# Editing a minibinder against a bacterial LysR family transcriptional regulator

Target, a LysR family transcriptional regulator: MPLNTEGLHLHPLPYHEPLIAALPASWPEAARPGLTLSALNHRPLFWFKRERNPGFFDYTRRIFDRAGYAPTYVEEPAEHDVLLARIARGEGMILLPASFSAIQRQGVAFCPVAEGDAMPLSLGVIYAPHQAESVQQWLSLLDGILATG

Starting minibinder: MKEIEIEDDDIFVIRNPYAIDSSNFSSATFTAAMVTIDDDGKIDKGRYTFKNGKFTEISKTASVSPRMLKIAKKIVKAAKKAGIPPSKIKFLF

Structure prediction before any mutation:
């Protein structure tokens, strides 16, 4: 039976990671407490192309606009280790989920930014309304499992 | 070229739901790494474009971080415990 798209239910999951800056350790900004995105306007930002995710691209653009952040975009490399190598060489920075800071990389510093909590990596469950009763126990379990983060 | 039509009982786990309008999900256009995990724990990954309520395969491979796969496995494990077949769940990363 085709999916009825009217009024799909969205259940946000309690999994949230703020974005943080991954930037060259050689940049003075790497040592600054209280870093804001507007302090990084002169630095290139590795970023994804809008067509890959128009919704998230436009969402983050609004956050950037409110922050006065207008960087030069550089296309993000397909391979993550290539990205980190280019950052280590001073070619630019990226915003990544906070959990990436657990992986140390020589020449790359991971720094919180004031705006990071407004752009979290988060998850949600989308399902048709007629499934609400059947998924209720599962969603309750997920809320418990994922709350610890 | 593989195409997947959305089924009435499909369940999607998506990234960053705050950046989409779920009431307009079928009209959205995006690409994603689609991950599925079957009853035996076999992981299938591919890149797809979503448009007009239909997924069209771009690549038979996709890069998905180990952390996101770990989360996907937890979600499927809970689904099995709650009586939801893993085959109904599609992760869109």

Every structure and binding outcome here is a computed prediction, and none was measured in an assay.

## I14M, T31D and T49H

Relative to the starting design, I14M, T31D and T49H made the minibinder a better predicted binder. On the binder's first strand, M14 kept isoleucine's backbone pairing with target G124 and its contact with target I126. The clearer change was at target R52, where binder D31 added a salt bridge and H49 made a contact that threonine had lacked. An acid suits this positively charged spot, though no edit was tested alone. This mutant became the template, the design on which further edits were made.

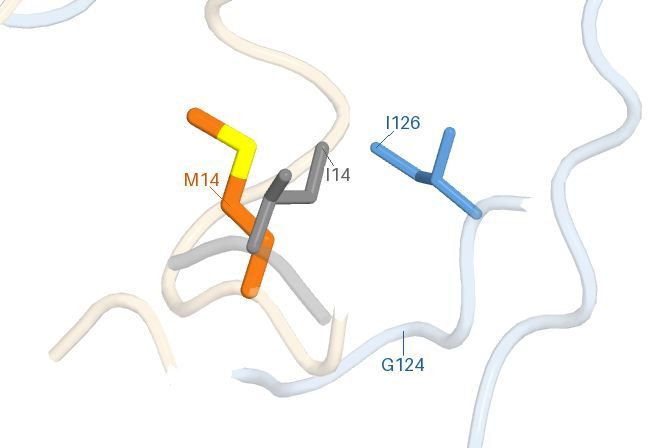
I14M beside target G124 and I126, with the old side chain gray, the new one orange and target residues blue. Dashes in these pictures mark polar contacts in a single prediction; only those that persist from model to model count as bonds in the text.

## D9H and F25Q

Per the model, D9H and F25Q moved binding downward from the template, so neither was kept. Binder position 9 still hydrogen-bonded to target Q131 through backbone. Loop residue F25, however, had rested against target L8 and I126 and paired with the backbone of target T5, while glutamine made no lasting contact. Losing an aromatic ring from that greasy patch was the likelier cause.

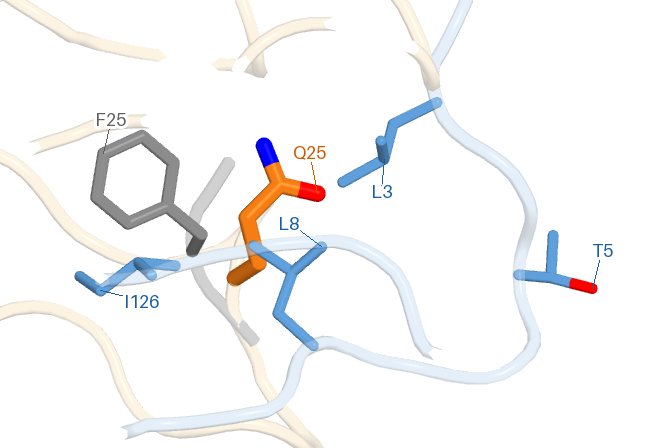
F25Q with target L3, T5, L8 and I126.

## M68V and K74R

With M68V and K74R, the binder's predicted hold on the target was looser, and the template stayed. In the binder's helix, M68 had reached target Y15, L121 and L123. Valine, shorter and less comfortable in a helix, lost that grip, which probably mattered. R74 traded lysine's contact with target I145 for a hydrogen bond to its backbone.

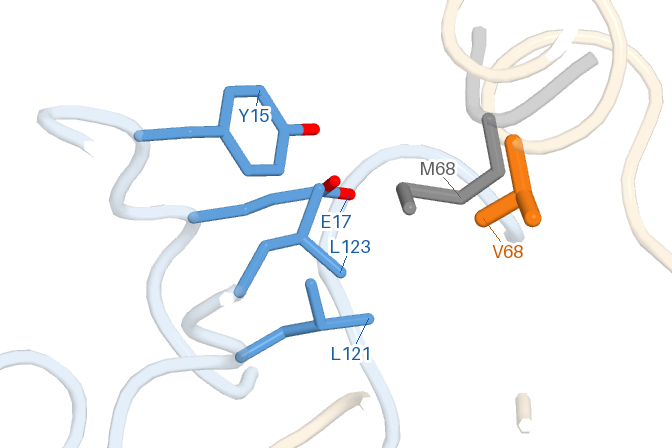
M68V with target Y15, E17, L121 and L123.

## V64I and A79G

Following V64I and A79G, the modelled complex was about as stable as the template's, and the edits were set aside. Binder loop position 64 only grazed the target with either side chain, near F100. Glycine at helix position 79 gave up most of alanine's contact with target W138, at no evident net cost.

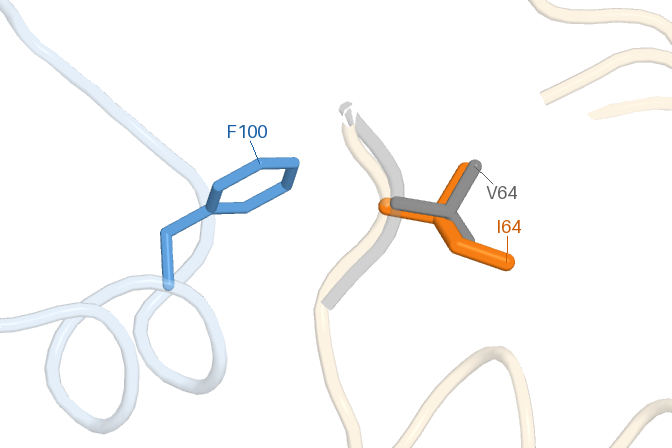
V64I beside target F100.

## V13Y and A78G

Judged against the template, V13Y and A78G greatly diminished predicted binding and were dropped. On the binder's first strand, Y13 pressed against target L13, V125, W138 and L142, where valine had made only glancing contacts. Those gains don't explain the result. The ring may have crowded a tight space, or glycine may have weakened the binder's helix near target W138 and L141.

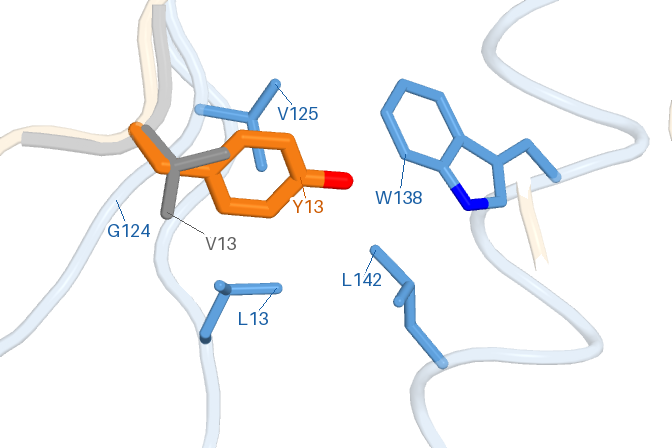
V13Y among target L13, G124, V125, W138 and L142.

## N16Q and A78M

N16Q and A78M produced a binder predicted to be roughly equivalent to the template, which remained in place. Binder Q16 kept the backbone pairing with target S122 and added a hydrogen bond to the backbone of target P120. Binder M78 settled against target L141, L142 and I145, which alanine had only brushed. The extra contact brought no clear benefit.

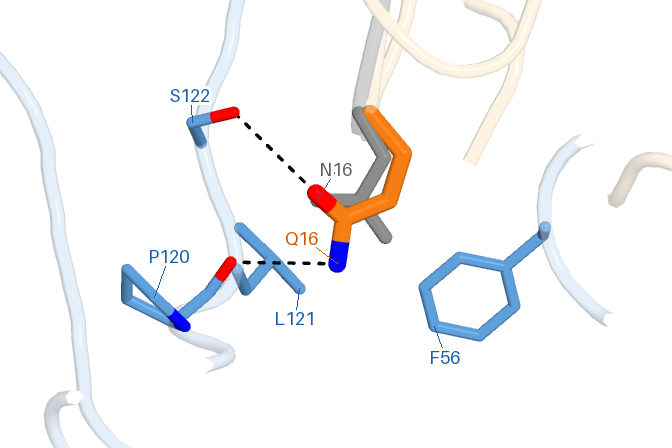
N16Q with target F56, P120, L121 and S122.

## I6N and K88L

In the model, I6N and K88L moved binding neither up nor down appreciably, and the template was retained. Binder I6 had lain against target L3 and paired with its backbone. Asparagine let go of both, suggesting that this loop contact contributed little. Binder position 88 had no lasting target contact as lysine or leucine.

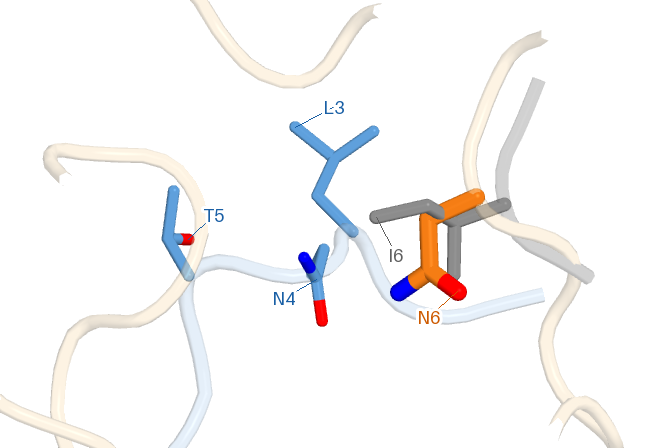
I6N near target L3, N4 and T5.

## M14F, N16H and F30L

After M14F, N16H and F30L, the predicted hold was neither tighter nor looser, so the template stood. Binder F14 and H16 preserved the backbone pairing with target G124 and S122, although H16 lost contact with target F56. Binder L30 stayed against target N53 and gained a backbone bond to target R52. Main-chain hydrogen bonds can survive quite different side chains, which may explain the tolerance.

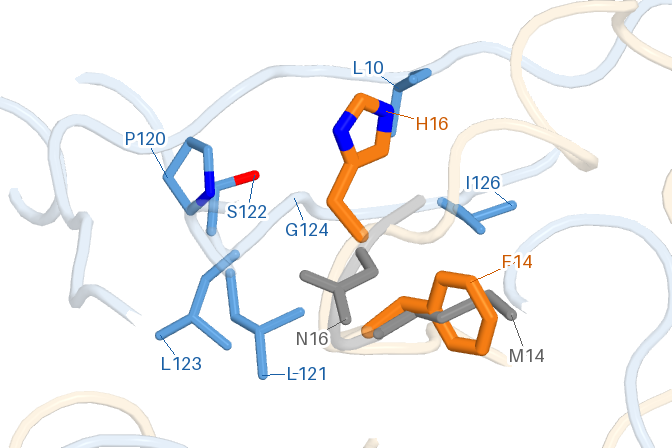
N16H and M14F with target L10, P120, L121, S122, L123, G124 and I126.

## D31P and I84V

Following D31P and I84V, the complex was predicted to be less stable, and both were discarded. Proline has neither a charge nor a backbone NH, and binder P31 lost the salt bridge and backbone pairing with target R52, touching target N53 instead. The smaller V84, in a binder loop, kept target W138 but lost V135. Either edit could have hurt, though position 31 gave up more.

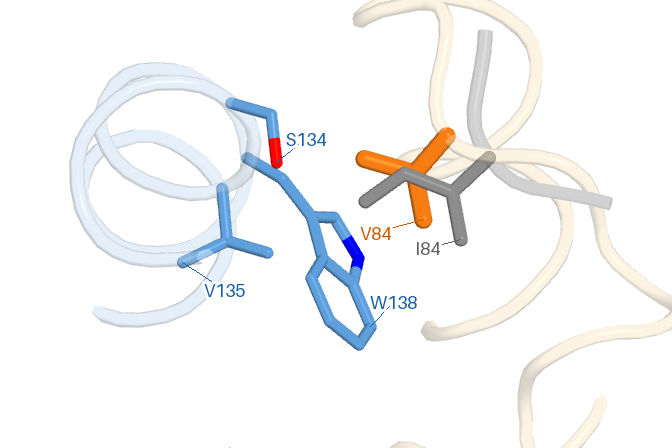
I84V beside target S134, V135 and W138.

## M14A and F93V

Compared with the template, M14A and F93V conferred no real change in predicted binding and were not adopted. Binder A14 lost contact with target I126 but still paired with the backbone of target G124. Binder V93 only skimmed target L123, where phenylalanine had rested. Neither large side chain appeared essential.

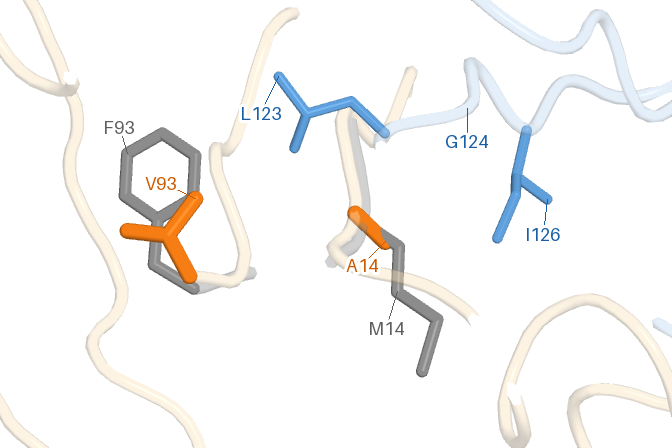
M14A and F93V with target L123, G124 and I126.

## D8K, D9G and F30R

D8K, D9G and F30R left a binder modelled as about equal to the template, which was kept. In the binder's early loop, K8 lay against target H130 but lost aspartate's contacts with target M1 and L3. Binder G9 retained the backbone-mediated bond to target Q131, and R30 still touched target N53. These positions seemed fairly indifferent to charge.

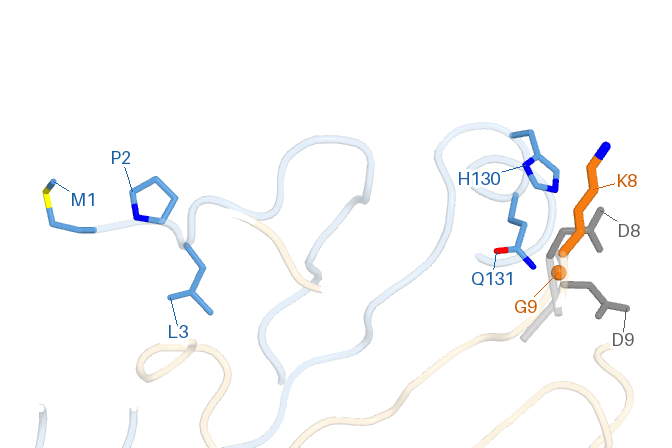
D8K and D9G with target M1, P2, L3, H130 and Q131.

## D8T, N16Y and D31K

Predicted binding fell below the template's after D8T, N16Y and D31K, and the mutant was dropped. Binder T8 only brushed the target, while Y16 kept its pairing with target S122 and exchanged target F56 for L10. Binder K31 kept its backbone bond to target R52 but replaced the salt bridge with a nearby like charge, and binder H49 lost that arginine too. Since positions 8 and 16 had tolerated other edits, repulsion was the leading suspect.

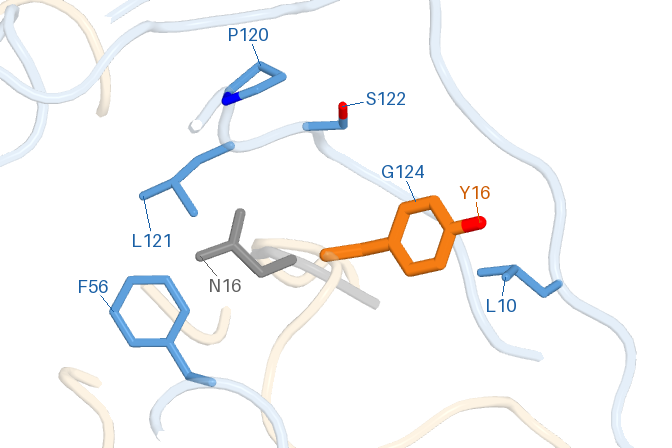
N16Y with target L10, F56, P120, L121, S122 and G124.

## P17R, S65E and A79D

With P17R, S65E and A79D, the computed hold was essentially unchanged, as was the template. Binder R17 gave up proline's nonpolar contacts with target L10, L123 and G124. Binder E65 kept the hydrogen bond to target S99 but sat near the like-charged target E17. Binder D79 added a hydrogen bond to target W138, and binder R15 formed a salt bridge with target E17. Gains and losses may have cancelled.

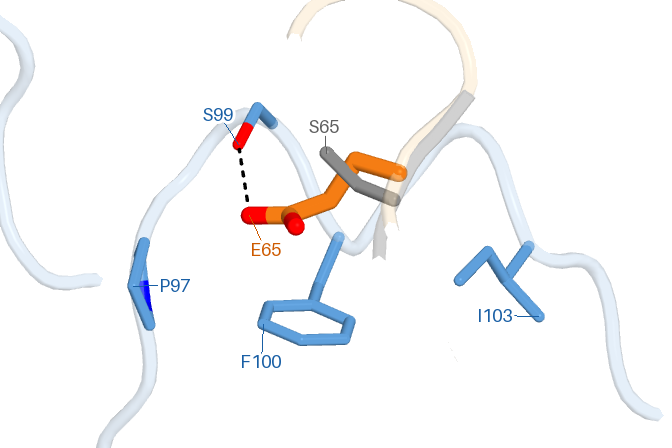
S65E with target P97, S99, F100 and I103.

## V13T, D31Q and H49Y

Following V13T, D31Q and H49Y, the modelled complex was less stable, and the template stayed. Binder T13 made the same faint contacts as valine. Neutral Q31 kept the backbone pairing with target R52 but could not form the salt bridge, and binder Y49 lost histidine's contact there. This again suggested that engaging the arginine mattered, although a polar residue at position 13 could also have cost something.

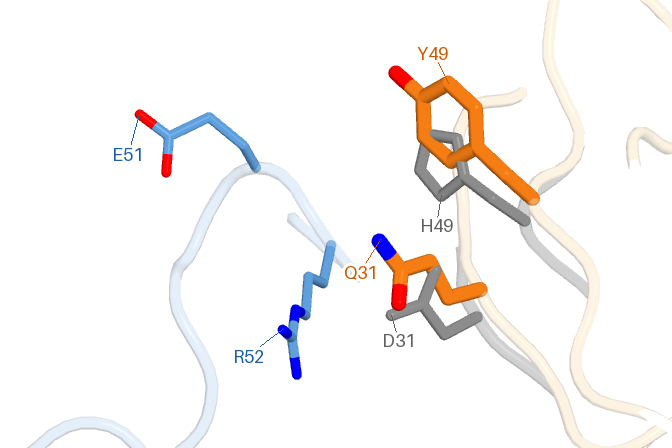
D31Q and H49Y near target E51 and R52.

## A19L and I75M

Judged against the template, A19L and I75M improved predicted binding, and this mutant became the new template. In a binder loop, L19 kept alanine's contacts with target G55 and F56 and also reached target Y59. In the binder's helix, M75 held on to target W138 and L142 and extended to target L13 and L146. Both longer side chains plausibly filled hydrophobic space better, but their contributions were not separated.

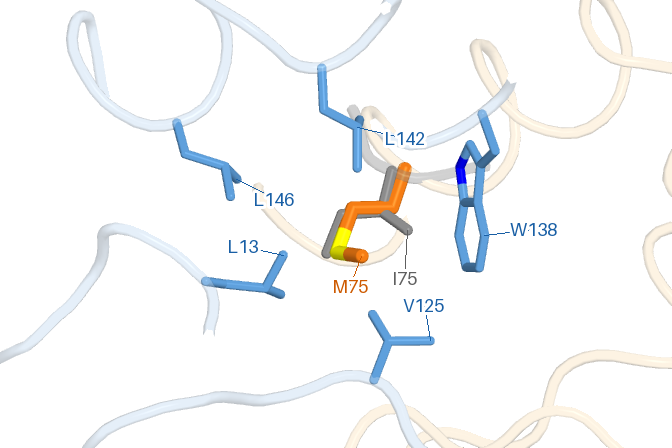
I75M among target L13, V125, W138, L142 and L146.

## I6M, Y18Q and S22V

Relative to the new template, I6M, Y18Q and S22V gave a comparable predicted binder and were not carried forward. Binder M6 added contact with target T5. Binder Q18 swapped tyrosine's contacts with target Y59 and P120 for a hydrogen bond to target S122. Binder V22 lost serine's hydrogen bonds to target L8 but nestled against target L8, L10 and I126. These loop trades apparently balanced.

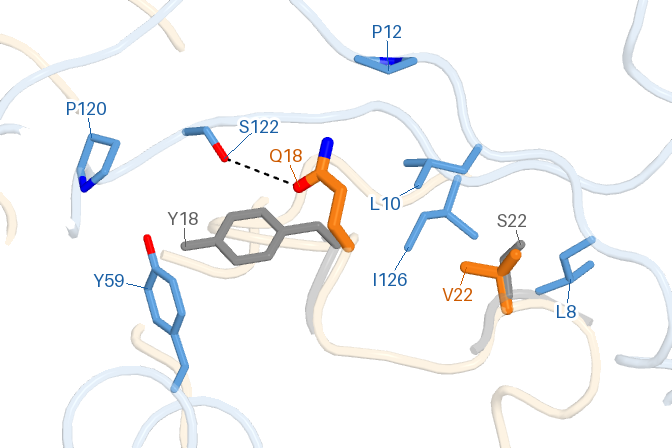
S22V and Y18Q with target L8, L10, P12, Y59, P120, S122 and I126.

## R15A and S22V

Per the model, R15A and S22V left binding about level, and the template was retained. Binder A15 still touched target L121, so arginine's length and charge seemed dispensable. This time binder V22 kept the backbone pairing with target L8 while contacting target L10 and I126, again without a net gain.

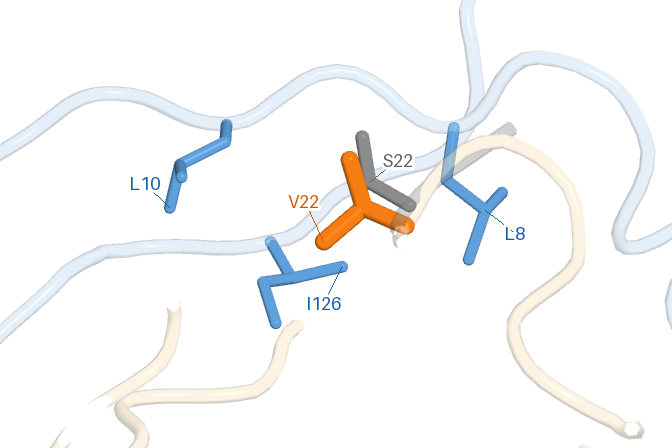
S22V beside target L8, L10 and I126.

## What this target wants

The best design carried I14M, A19L, T31D, T49H and I75M, and was predicted to bind better than the start, with a confidently modelled interface.

Final minibinder: MKEIEIEDDDIFVMRNPYLIDSSNFSSATFDAAMVTIDDDGKIDKGRYHFKNGKFTEISKTASVSPRMLKIAKKMVKAAKKAGIPPSKIKFLF

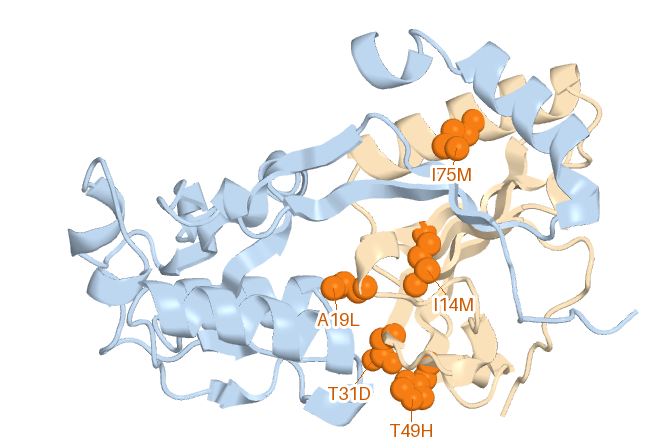
The whole final complex, with the target pale blue, the binder pale orange and side chains that differ from the start as orange spheres.

The predictions favor backbone pairing between binder positions 12, 14 and 16 and target I126, G124 and S122, with considerable side-chain freedom at 14 and 16. At target R52, they favor aspartate at binder position 31, accompanied by histidine at 49.

They also favor sizeable hydrophobic binder residues at particular sites: leucine at 19 against target F56 and Y59, phenylalanine at 25 against target L8 and I126, methionine at 68 against target Y15 and L121, and methionine at 75 against target L13, W138, L142 and L146. Binder I11, I84 and I89 also surround target W138.

The binder edits to avoid are proline, lysine or glutamine at 31, glutamine at 25, valine at 68, and especially tyrosine at 13 combined with glycine at 78. Because edits always came in groups, these preferences are inferences, and added contact alone did not guarantee better predicted binding.